# Minibinder swaps against YajD

The target is YajD, a putative HNH nuclease from Bacillales. The sequence used may be one domain of the protein.

Target sequence: MVVKSKKPCSQPGCISLTRERFCDQHKQDAAKQYDLYQRDSVTTRFYKSMPWRKLRASALNRDNYLCQDCMKKKRLTPAEMVHHEVEVKEDWSRRLDITNLTSLCNSCHNKRHTEKGGSH

Starting 90-residue minibinder: DNPIDISKEKLFEQADFIAEFIKGNEFSEEEIKDYLEQIRGLYVPMMKIIRKRLEENPDDEKARKAMKRVKKLYTKLLQVLQKAKQRANQ

Here is the predicted structure of the unmutated complex.
């Protein structure tokens, strides 16, 4: 059995040697940061999920990769995102409902959020 | 609200839909000119990128195929827009 050689910890500025990606201290720190992100950001995790990616692709294909708000104004603008009409945080049960999705360019998406009073 | 990096090539794949959308609606000559400018604004930068790839590697077959496809779809859209412009002047 070959023992892996030690190398510097992957944390910038750390000089500890380890046989893994992080030394024991920075492995603990990375785990703590990961747990905080998971608890703070169920919505962020949803947007990285495979079911969302499949549904987003379906919505884009339905919308011909065009911003739907611009089409109402007779403008041909590429879609840059897929927007939930009822936000995921407002109604979790509709997060995978394709009828709740609209393809938009960033300008039209920003306009909708500005009119709603803006949120971070 | 998950931003998407949409390839401009995918938009040109919608050329048939765009052509039917233009035919199925009554657009003024000015609206058709605006569509032409928008489509040109996507085409010119994309072709600059493709040409630069071919200058760096003339044997880049993926870039050669993309050049042919994008030119073909752009020419198709121009023909549809020119016909729609002629009808709008009548």
């Amino acid at each position: 059995m070959v023992v892996k050689s030690k190398k510097p910890c992957s944390q910038p500025g750390c000089i500890s040697l380890t046989r893994e990606r992080f030394c024991d201290q920075h492995k603990q720190d990375a785990a703590k940061q990961y747990d905080l992100y998971q608890r703070d950001s169920v919505t962020t995790r949803f947007y990285k999920s495979m079911p969302w990616r499949k549904l987003r692709a379906s919505a884009l294909n339905r919308d011909n990769y065009l911003c739907q708000d611009c089409m109402k104004k007779k403008r041909l603008t590429p879609a840059e995102m897929v927007h939930h009409e009822v936000e995921v945080k407002e109604d979790w049960s509709r997060r995978l409902d394709i009828t709740n999705l609209t393809s938009l360019c960033n300008s039209c998406h920003n306009k909708r959020h500005t009119e709603k009073g803006g949120s971070h | 609200d998950n931003p998407i990096d949409i390839s401009k090539e995918k938009l040109f794949e919608q050329a048939d839909f765009i052509a039917e959308f233009i035919k199925g609606n009554e657009f003024s000559e000015e609206e058709i000119k605006d569509y032409l400018e928008q489509i040109r604004g996507l085409y010119v930068p994309m072709m600059k990128i493709i040409r630069k790839r071919l200058e760096e590697n003339p044997d880049d077959e993926k870039a050669r195929k993309a050049m042919k496809r994008v030119k073909k779809l752009y020419t198709k859209l121009l023909q549809v827009l020119q016909k729609a412009k002629q009808r709008a002047n009548q």

The site centres on a loop-rich stretch of the target, where Tyr65, Leu66, Leu76, Pro78 and helical Met71 offer nonpolar surface beside polar Asn64 and positively charged Lys74 and Arg75. The binder's first two helices cover this patch, and its N-terminal loop reaches toward the target's Met81 and several histidines.

All structures and binding effects here are computed, with no experimental measurements behind them. Each design makes one swap in the binder and is compared with the reference, the best design so far, which is initially the starting sequence.

## Phe17Met

Phe17Met comes out behind in the prediction. In the binder's first helix, Phe17 lies against the target's Asn64, Leu66 and Met71. Methionine is also nonpolar, but the variant cannot be placed reliably, perhaps because a flexible chain is a poor substitute for a broad ring.

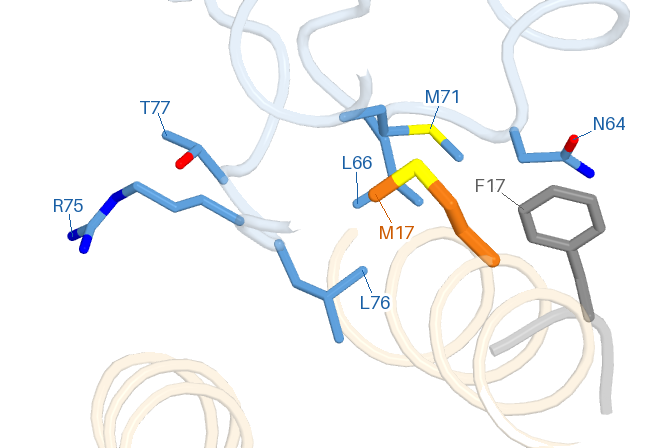
Phe17Met laid onto the reference pose, with the old side chain gray, the new one orange and target residues, including Asn64, Leu66 and Met71, blue. Throughout, dashed lines are the polar contacts of just the one model drawn; the text counts only contacts that most of the models share.

## Leu42Lys

Leu42Lys is predicted to bind more weakly. The second-helix leucine rests on the target's Pro78, and with lysine the pose is uncertain. A charged group probably suits the nonpolar proline ring less well.

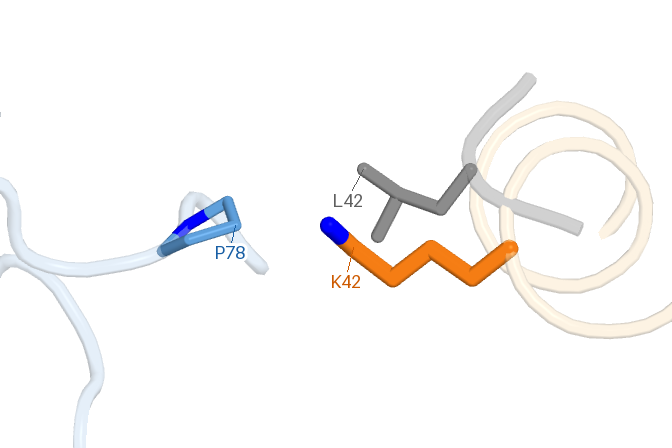
Leu42Lys beside the target's Pro78.

## Asp1Asn

Asp1Asn leaves predicted binding about the same, so the reference stays. The N-terminal aspartate hydrogen-bonds to the target's Tyr47, His83, His109 and His113 and touches Met81. The asparagine variant has no dependable pose, but the tie suggests that the side-chain charge contributes little.

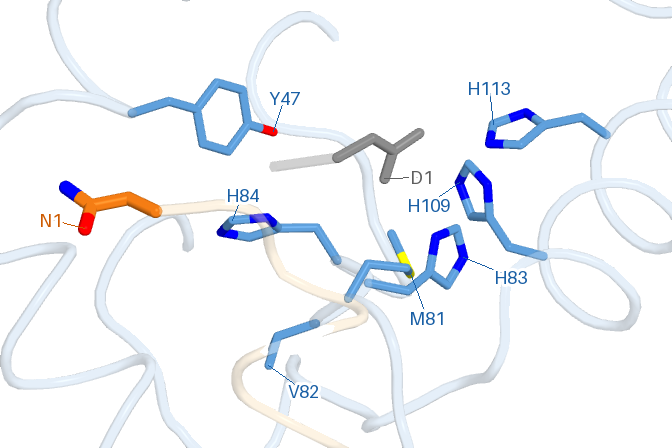
Asp1Asn laid onto the reference pose near the target's Tyr47, Met81, His83, His109 and His113.

## Glu31Leu

Glu31Leu scores below the reference. From the second helix, Glu31 forms a salt bridge with the target's Lys74. Leucine cannot pair with that charge, a likely reason for the decline, though the new pose is unresolved.

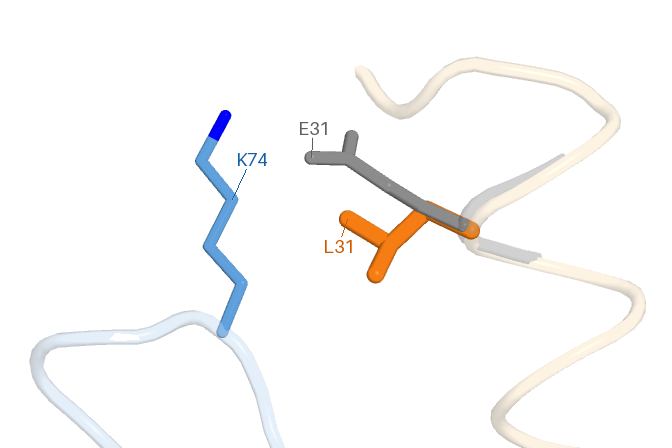
Glu31Leu laid onto the reference pose beside the target's Lys74.

## Phe21Gly

Predicted binding is weaker with Phe21Gly. The first-helix ring covers the target's Met71 and Leu76, and no clear pose emerges without it. Glycine removes that nonpolar cover and may also loosen the helix.

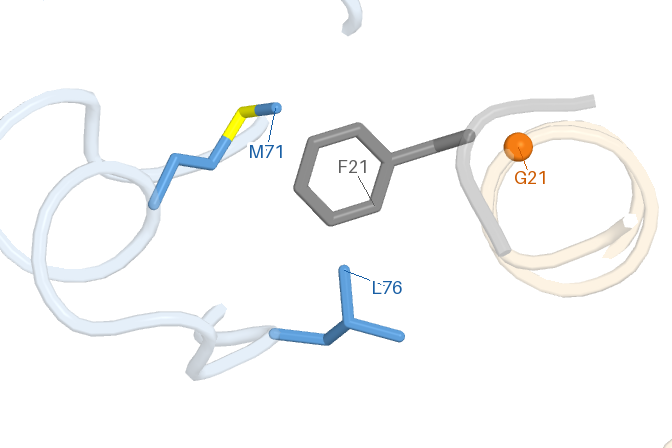
Phe21Gly laid onto the reference pose near the target's Met71 and Leu76.

## Asp1Tyr

Asp1Tyr comes out about level in the prediction and is not kept. Tyrosine makes no lasting contact in place of the aspartate's hydrogen bonds. The binder's Asn2 also stops packing against the target's Tyr47 and Trp52, and Ile4 leaves the target's Arg56. These contacts at the tip appear dispensable.

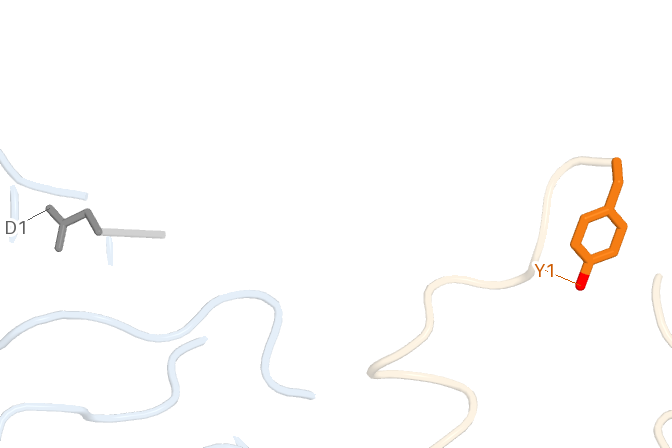
Asp1Tyr with the old binder laid onto the new pose, where no target residue is close enough to be drawn.

## Phe21Tyr

Phe21Tyr is predicted to bind more tightly and becomes the reference. The ring still meets the target's Met71, though no longer Leu76, and gains a hydrogen bond to the Met71 backbone. Tyrosine seems to keep the bulk that glycine lacks while adding a hydroxyl within reach of a polar partner.

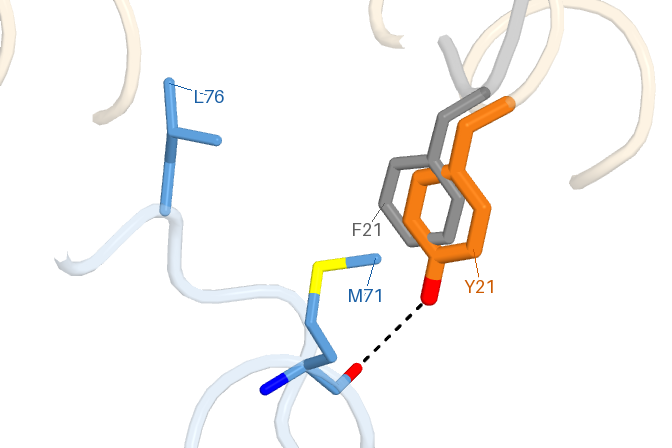
Phe21Tyr with the target's Met71 and Leu76.

## Phe17Asp

Phe17Asp comes out far behind the new reference in the prediction, with no settled pose. A short, charged side chain replaces the ring over the target's Asn64, Leu66 and Met71. It probably covers less surface, and burying its charge would be costly.

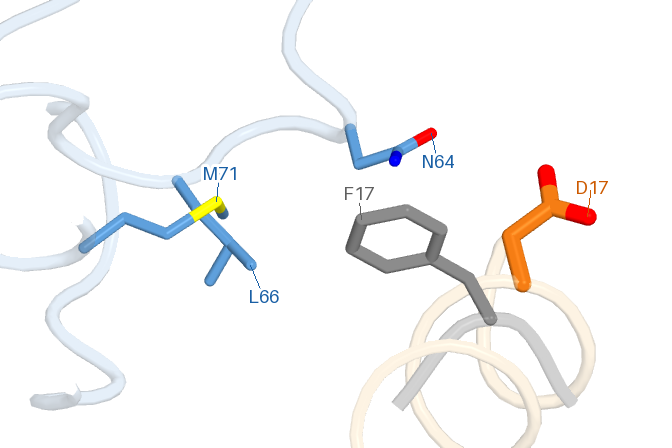
Phe17Asp near the target's Asn64, Leu66 and Met71.

## Phe17Leu

Phe17Leu is predicted to diminish binding greatly. Leucine keeps the nonpolar character facing the target's Asn64, Leu66 and Met71, yet its placement is unreliable. Together with methionine and aspartate, it suggests that the size and flat shape of phenylalanine matter here.

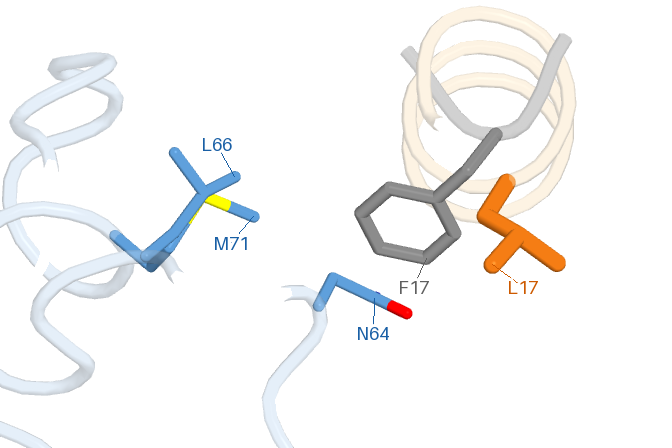
Phe17Leu alongside the target's Asn64, Leu66 and Met71.

## Phe27Ala

Phe27Ala scores about the same as the reference, which stays. In the loop between the first two helices, Phe27 leans on the target's Lys74, whereas alanine holds no steady contact. The binder shifts: its Glu26 loses a backbone hydrogen bond to Lys74, while its Ser7 gains a bond to the backbone of the target's Ala79. These changes may offset each other.

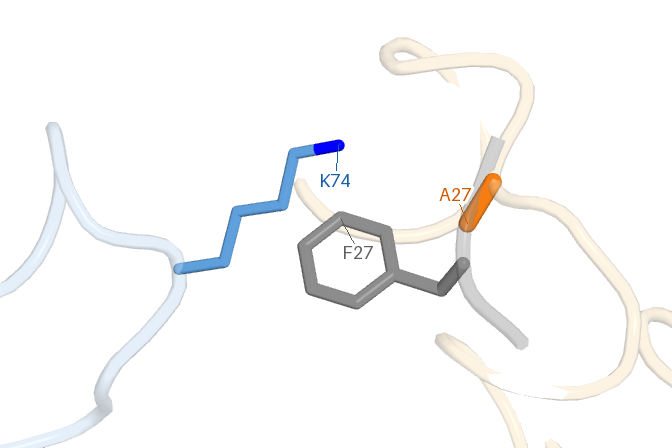
Phe27Ala next to the target's Lys74.

## Ser7Phe

Predicted binding is much weaker with Ser7Phe. In the reference, this serine just before the first helix has no persistent target contact, so lost contacts do not explain the drop. The new pose is uncertain, but a large ring might crowd the interface or disturb the start of the helix.

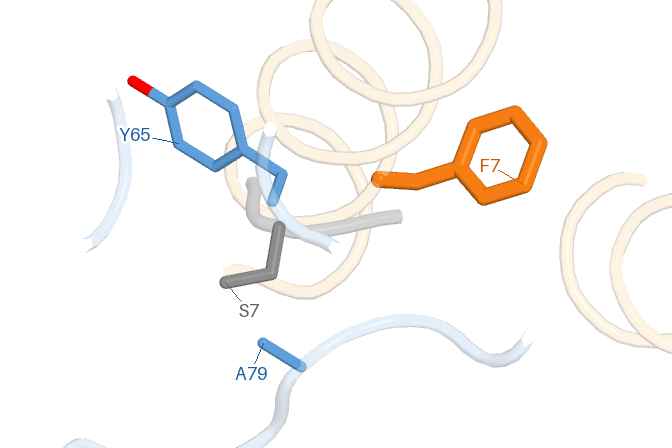
Ser7Phe laid onto the reference pose near the target's Tyr65 and Ala79.

## Leu11Asp

Leu11Asp scores far below the reference. The first-helix leucine nestles among the target's Leu66, Leu76 and Pro78, and the variant finds no convincing pose. These nonpolar side chains would offer a carboxylate nothing in return for the water it gives up.

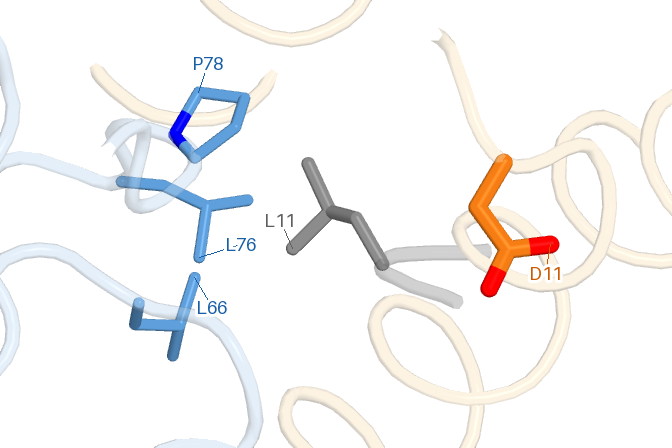
Leu11Asp laid onto the reference pose among the target's Leu66, Leu76 and Pro78.

## Phe27Tyr

Phe27Tyr is predicted to diminish binding. It adds a hydroxyl to the loop ring that touches the target's Lys74, and the pose becomes doubtful. The contacts do not explain why this costs more than removing the ring.

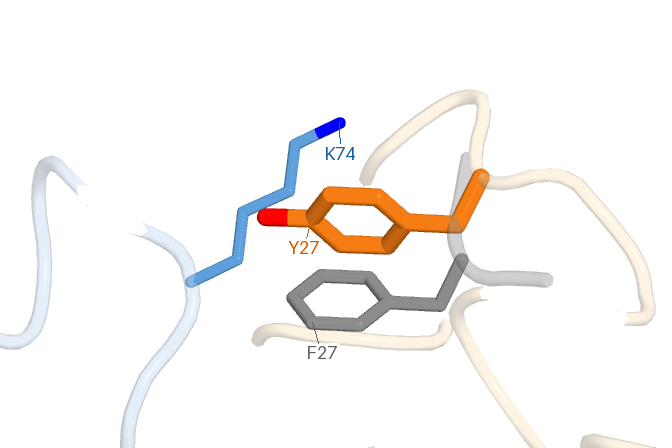
Phe27Tyr beside the target's Lys74.

## Gln14Glu

Gln14Glu is predicted to bind much more weakly. In the first helix, Gln14 touches and hydrogen-bonds to the target's Asn64. Glutamate has nearly the same shape but is charged and cannot donate a side-chain hydrogen bond. Either difference could matter, and the variant's pose is too uncertain to tell.

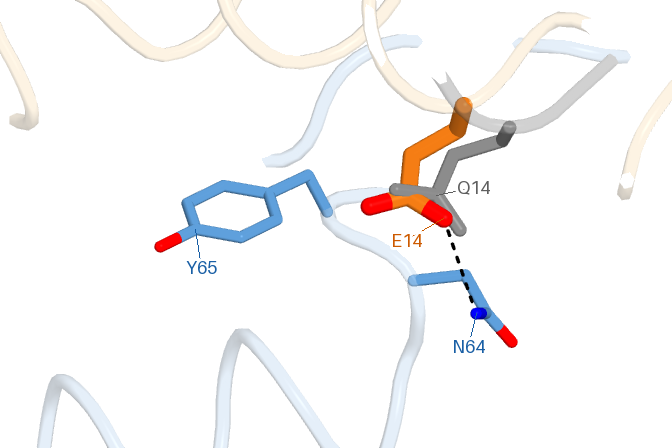
Gln14Glu near the target's Asn64 and Tyr65.

## Phe27Met

Phe27Met comes out behind in the prediction, and no reliable pose replaces the ring's contact with the target's Lys74. Since alanine is tolerated, loss of the ring alone is an unlikely cause. Larger replacements may simply fit this loop poorly.

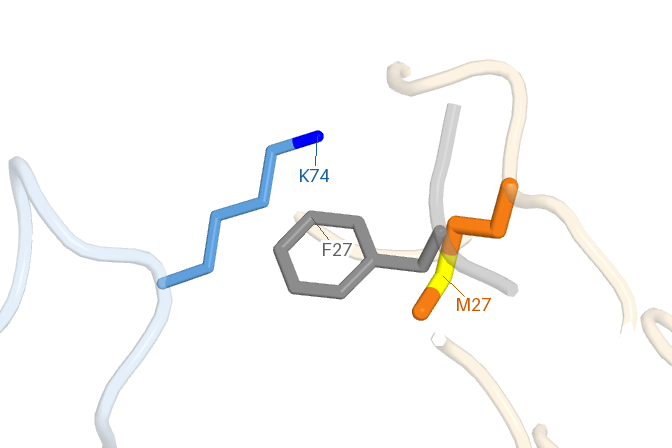
Phe27Met with the target's Lys74.

## Lys10Leu

With Lys10Leu, predicted binding is far weaker. The first-helix lysine lies along the target's Tyr65, and the leucine variant has no well-defined pose. A long chain with a positive tip can pair well with an aromatic ring, and a shorter, branched one may be unable to match it.

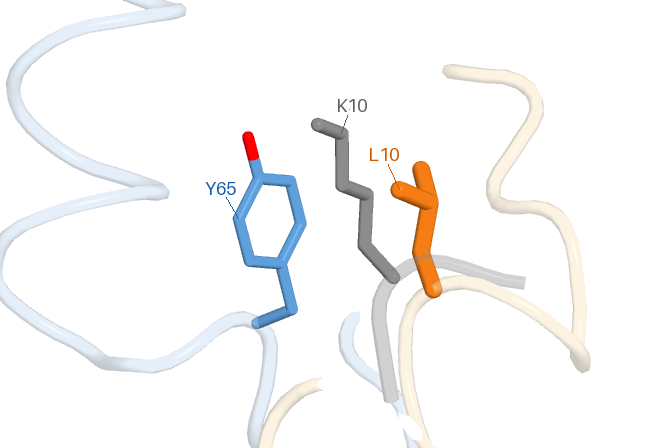
Lys10Leu next to the target's Tyr65.

## Tyr35Leu

Tyr35Leu scores above the reference and takes its place, keeping Tyr21. The second-helix tyrosine touches the target's Lys74, Arg75 and Leu76 and hydrogen-bonds to the Lys74 backbone, while leucine touches only Leu76. Elsewhere, the binder's Ile4, Gln14 and Tyr21 gain packing against the target's Glu80, Tyr65 and Leu76, respectively. The smaller side chain may let the rest of the binder sit closer.

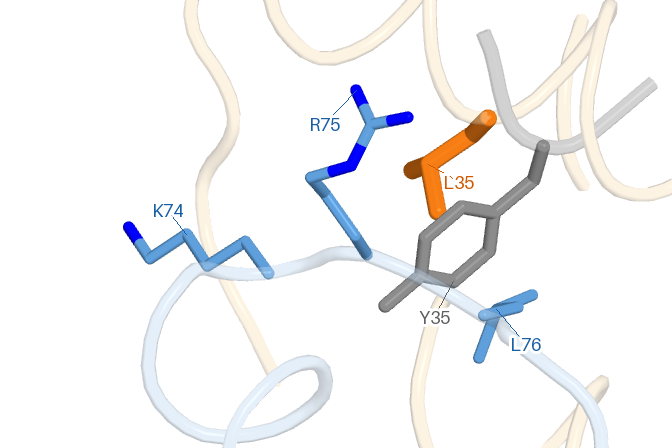
Tyr35Leu facing the target's Lys74, Arg75 and Leu76.

## Gln14Trp

Gln14Trp falls far behind the updated reference in the prediction. Gln14 now packs against the target's Tyr65 as well as Asn64, to which it still hydrogen-bonds. Tryptophan gives no trustworthy pose and may be too bulky. Considered with glutamate, it points to a need for a slim, neutral polar side chain.

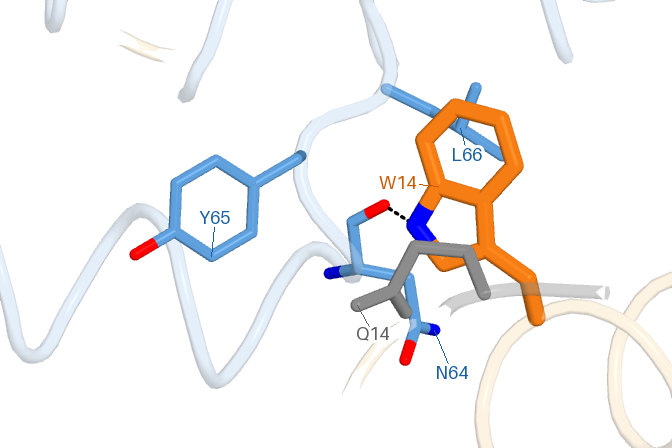
Gln14Trp near the target's Asn64, Tyr65 and Leu66.

## Gln38Asp

Gln38Asp is predicted to boost binding greatly and becomes the reference. In the second helix, Gln38 touches the target's Leu76 and hydrogen-bonds to Thr77. Aspartate keeps the Leu76 contact, bonds to that residue's backbone instead, and meets the target's Arg75 through packing and a salt bridge. The charge pairing is the likeliest source of the gain.

Other contacts rearrange too. The binder's Asn2 gains a backbone hydrogen bond to the target's Arg56, Ile4 reaches Tyr65, and Lys10 reaches Asn61. Meanwhile, the binder's Ile4 loses its backbone bond to Glu80, Ile6 leaves Ala79, and Gln14 loses its earlier bond to Asn64, though it does bond to the Asn64 backbone.

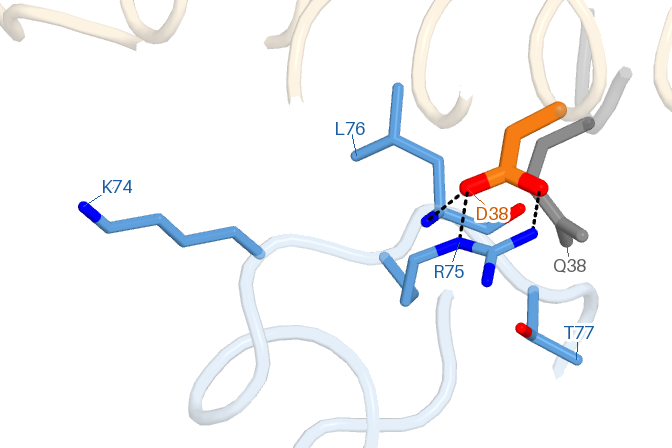
Gln38Asp with the target's Lys74, Arg75, Leu76 and Thr77.

## The resulting design

The best design overall carries Phe21Tyr, Tyr35Leu and Gln38Asp. It is predicted to bind much more tightly than the starting design, with a confidently modelled interface.

Final sequence: DNPIDISKEKLFEQADFIAEYIKGNEFSEEEIKDLLEDIRGLYVPMMKIIRKRLEENPDDEKARKAMKRVKKLYTKLLQVLQKAKQRANQ

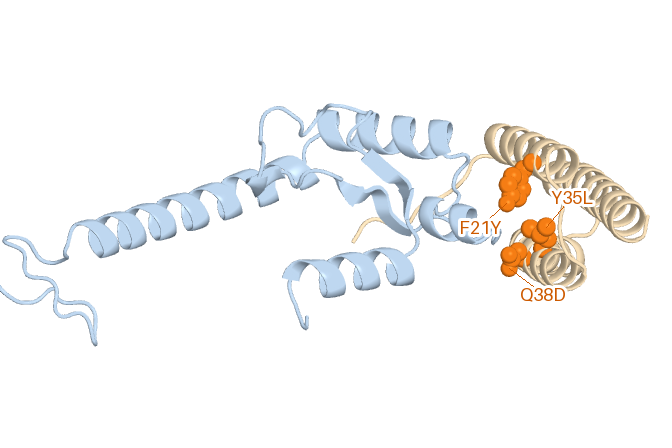
The final complex, with the target pale blue, the binder pale orange and the side chains that differ from the start as orange spheres.

## What the predictions favor

The predictions favor well-fitted nonpolar cover for the target's Leu66, Met71, Leu76 and Pro78. In the final model, this comes from the binder's Phe17, Ile18, Tyr21, Leu35 and Leu42. Position 17 does best with phenylalanine, and position 35 prefers leucine to tyrosine. Tyrosine leads at position 21, although its hydrogen bond to Met71 is not evident in the final model.

The target's positive residues call for acidic partners: Glu31 for Lys74, and Asp38 for Arg75, which also pairs with the binder's untested Asp34 and Glu37. Toward the other end, the binder's Lys10 suits the target's Tyr65, and neutral Gln14 suits Asn64. The binder's Ile4, also untested, spans the target's Leu60, Tyr65, Ala79, Glu80 and Met81.

The swaps to avoid put charge at binder positions 11, 14, 17 or 42, bulky rings at 7 or 14, glycine at 21, or leucine at 10 or 31. Position 27 tolerates alanine but not tyrosine or methionine, and position 1 appears to matter little despite its many starting contacts.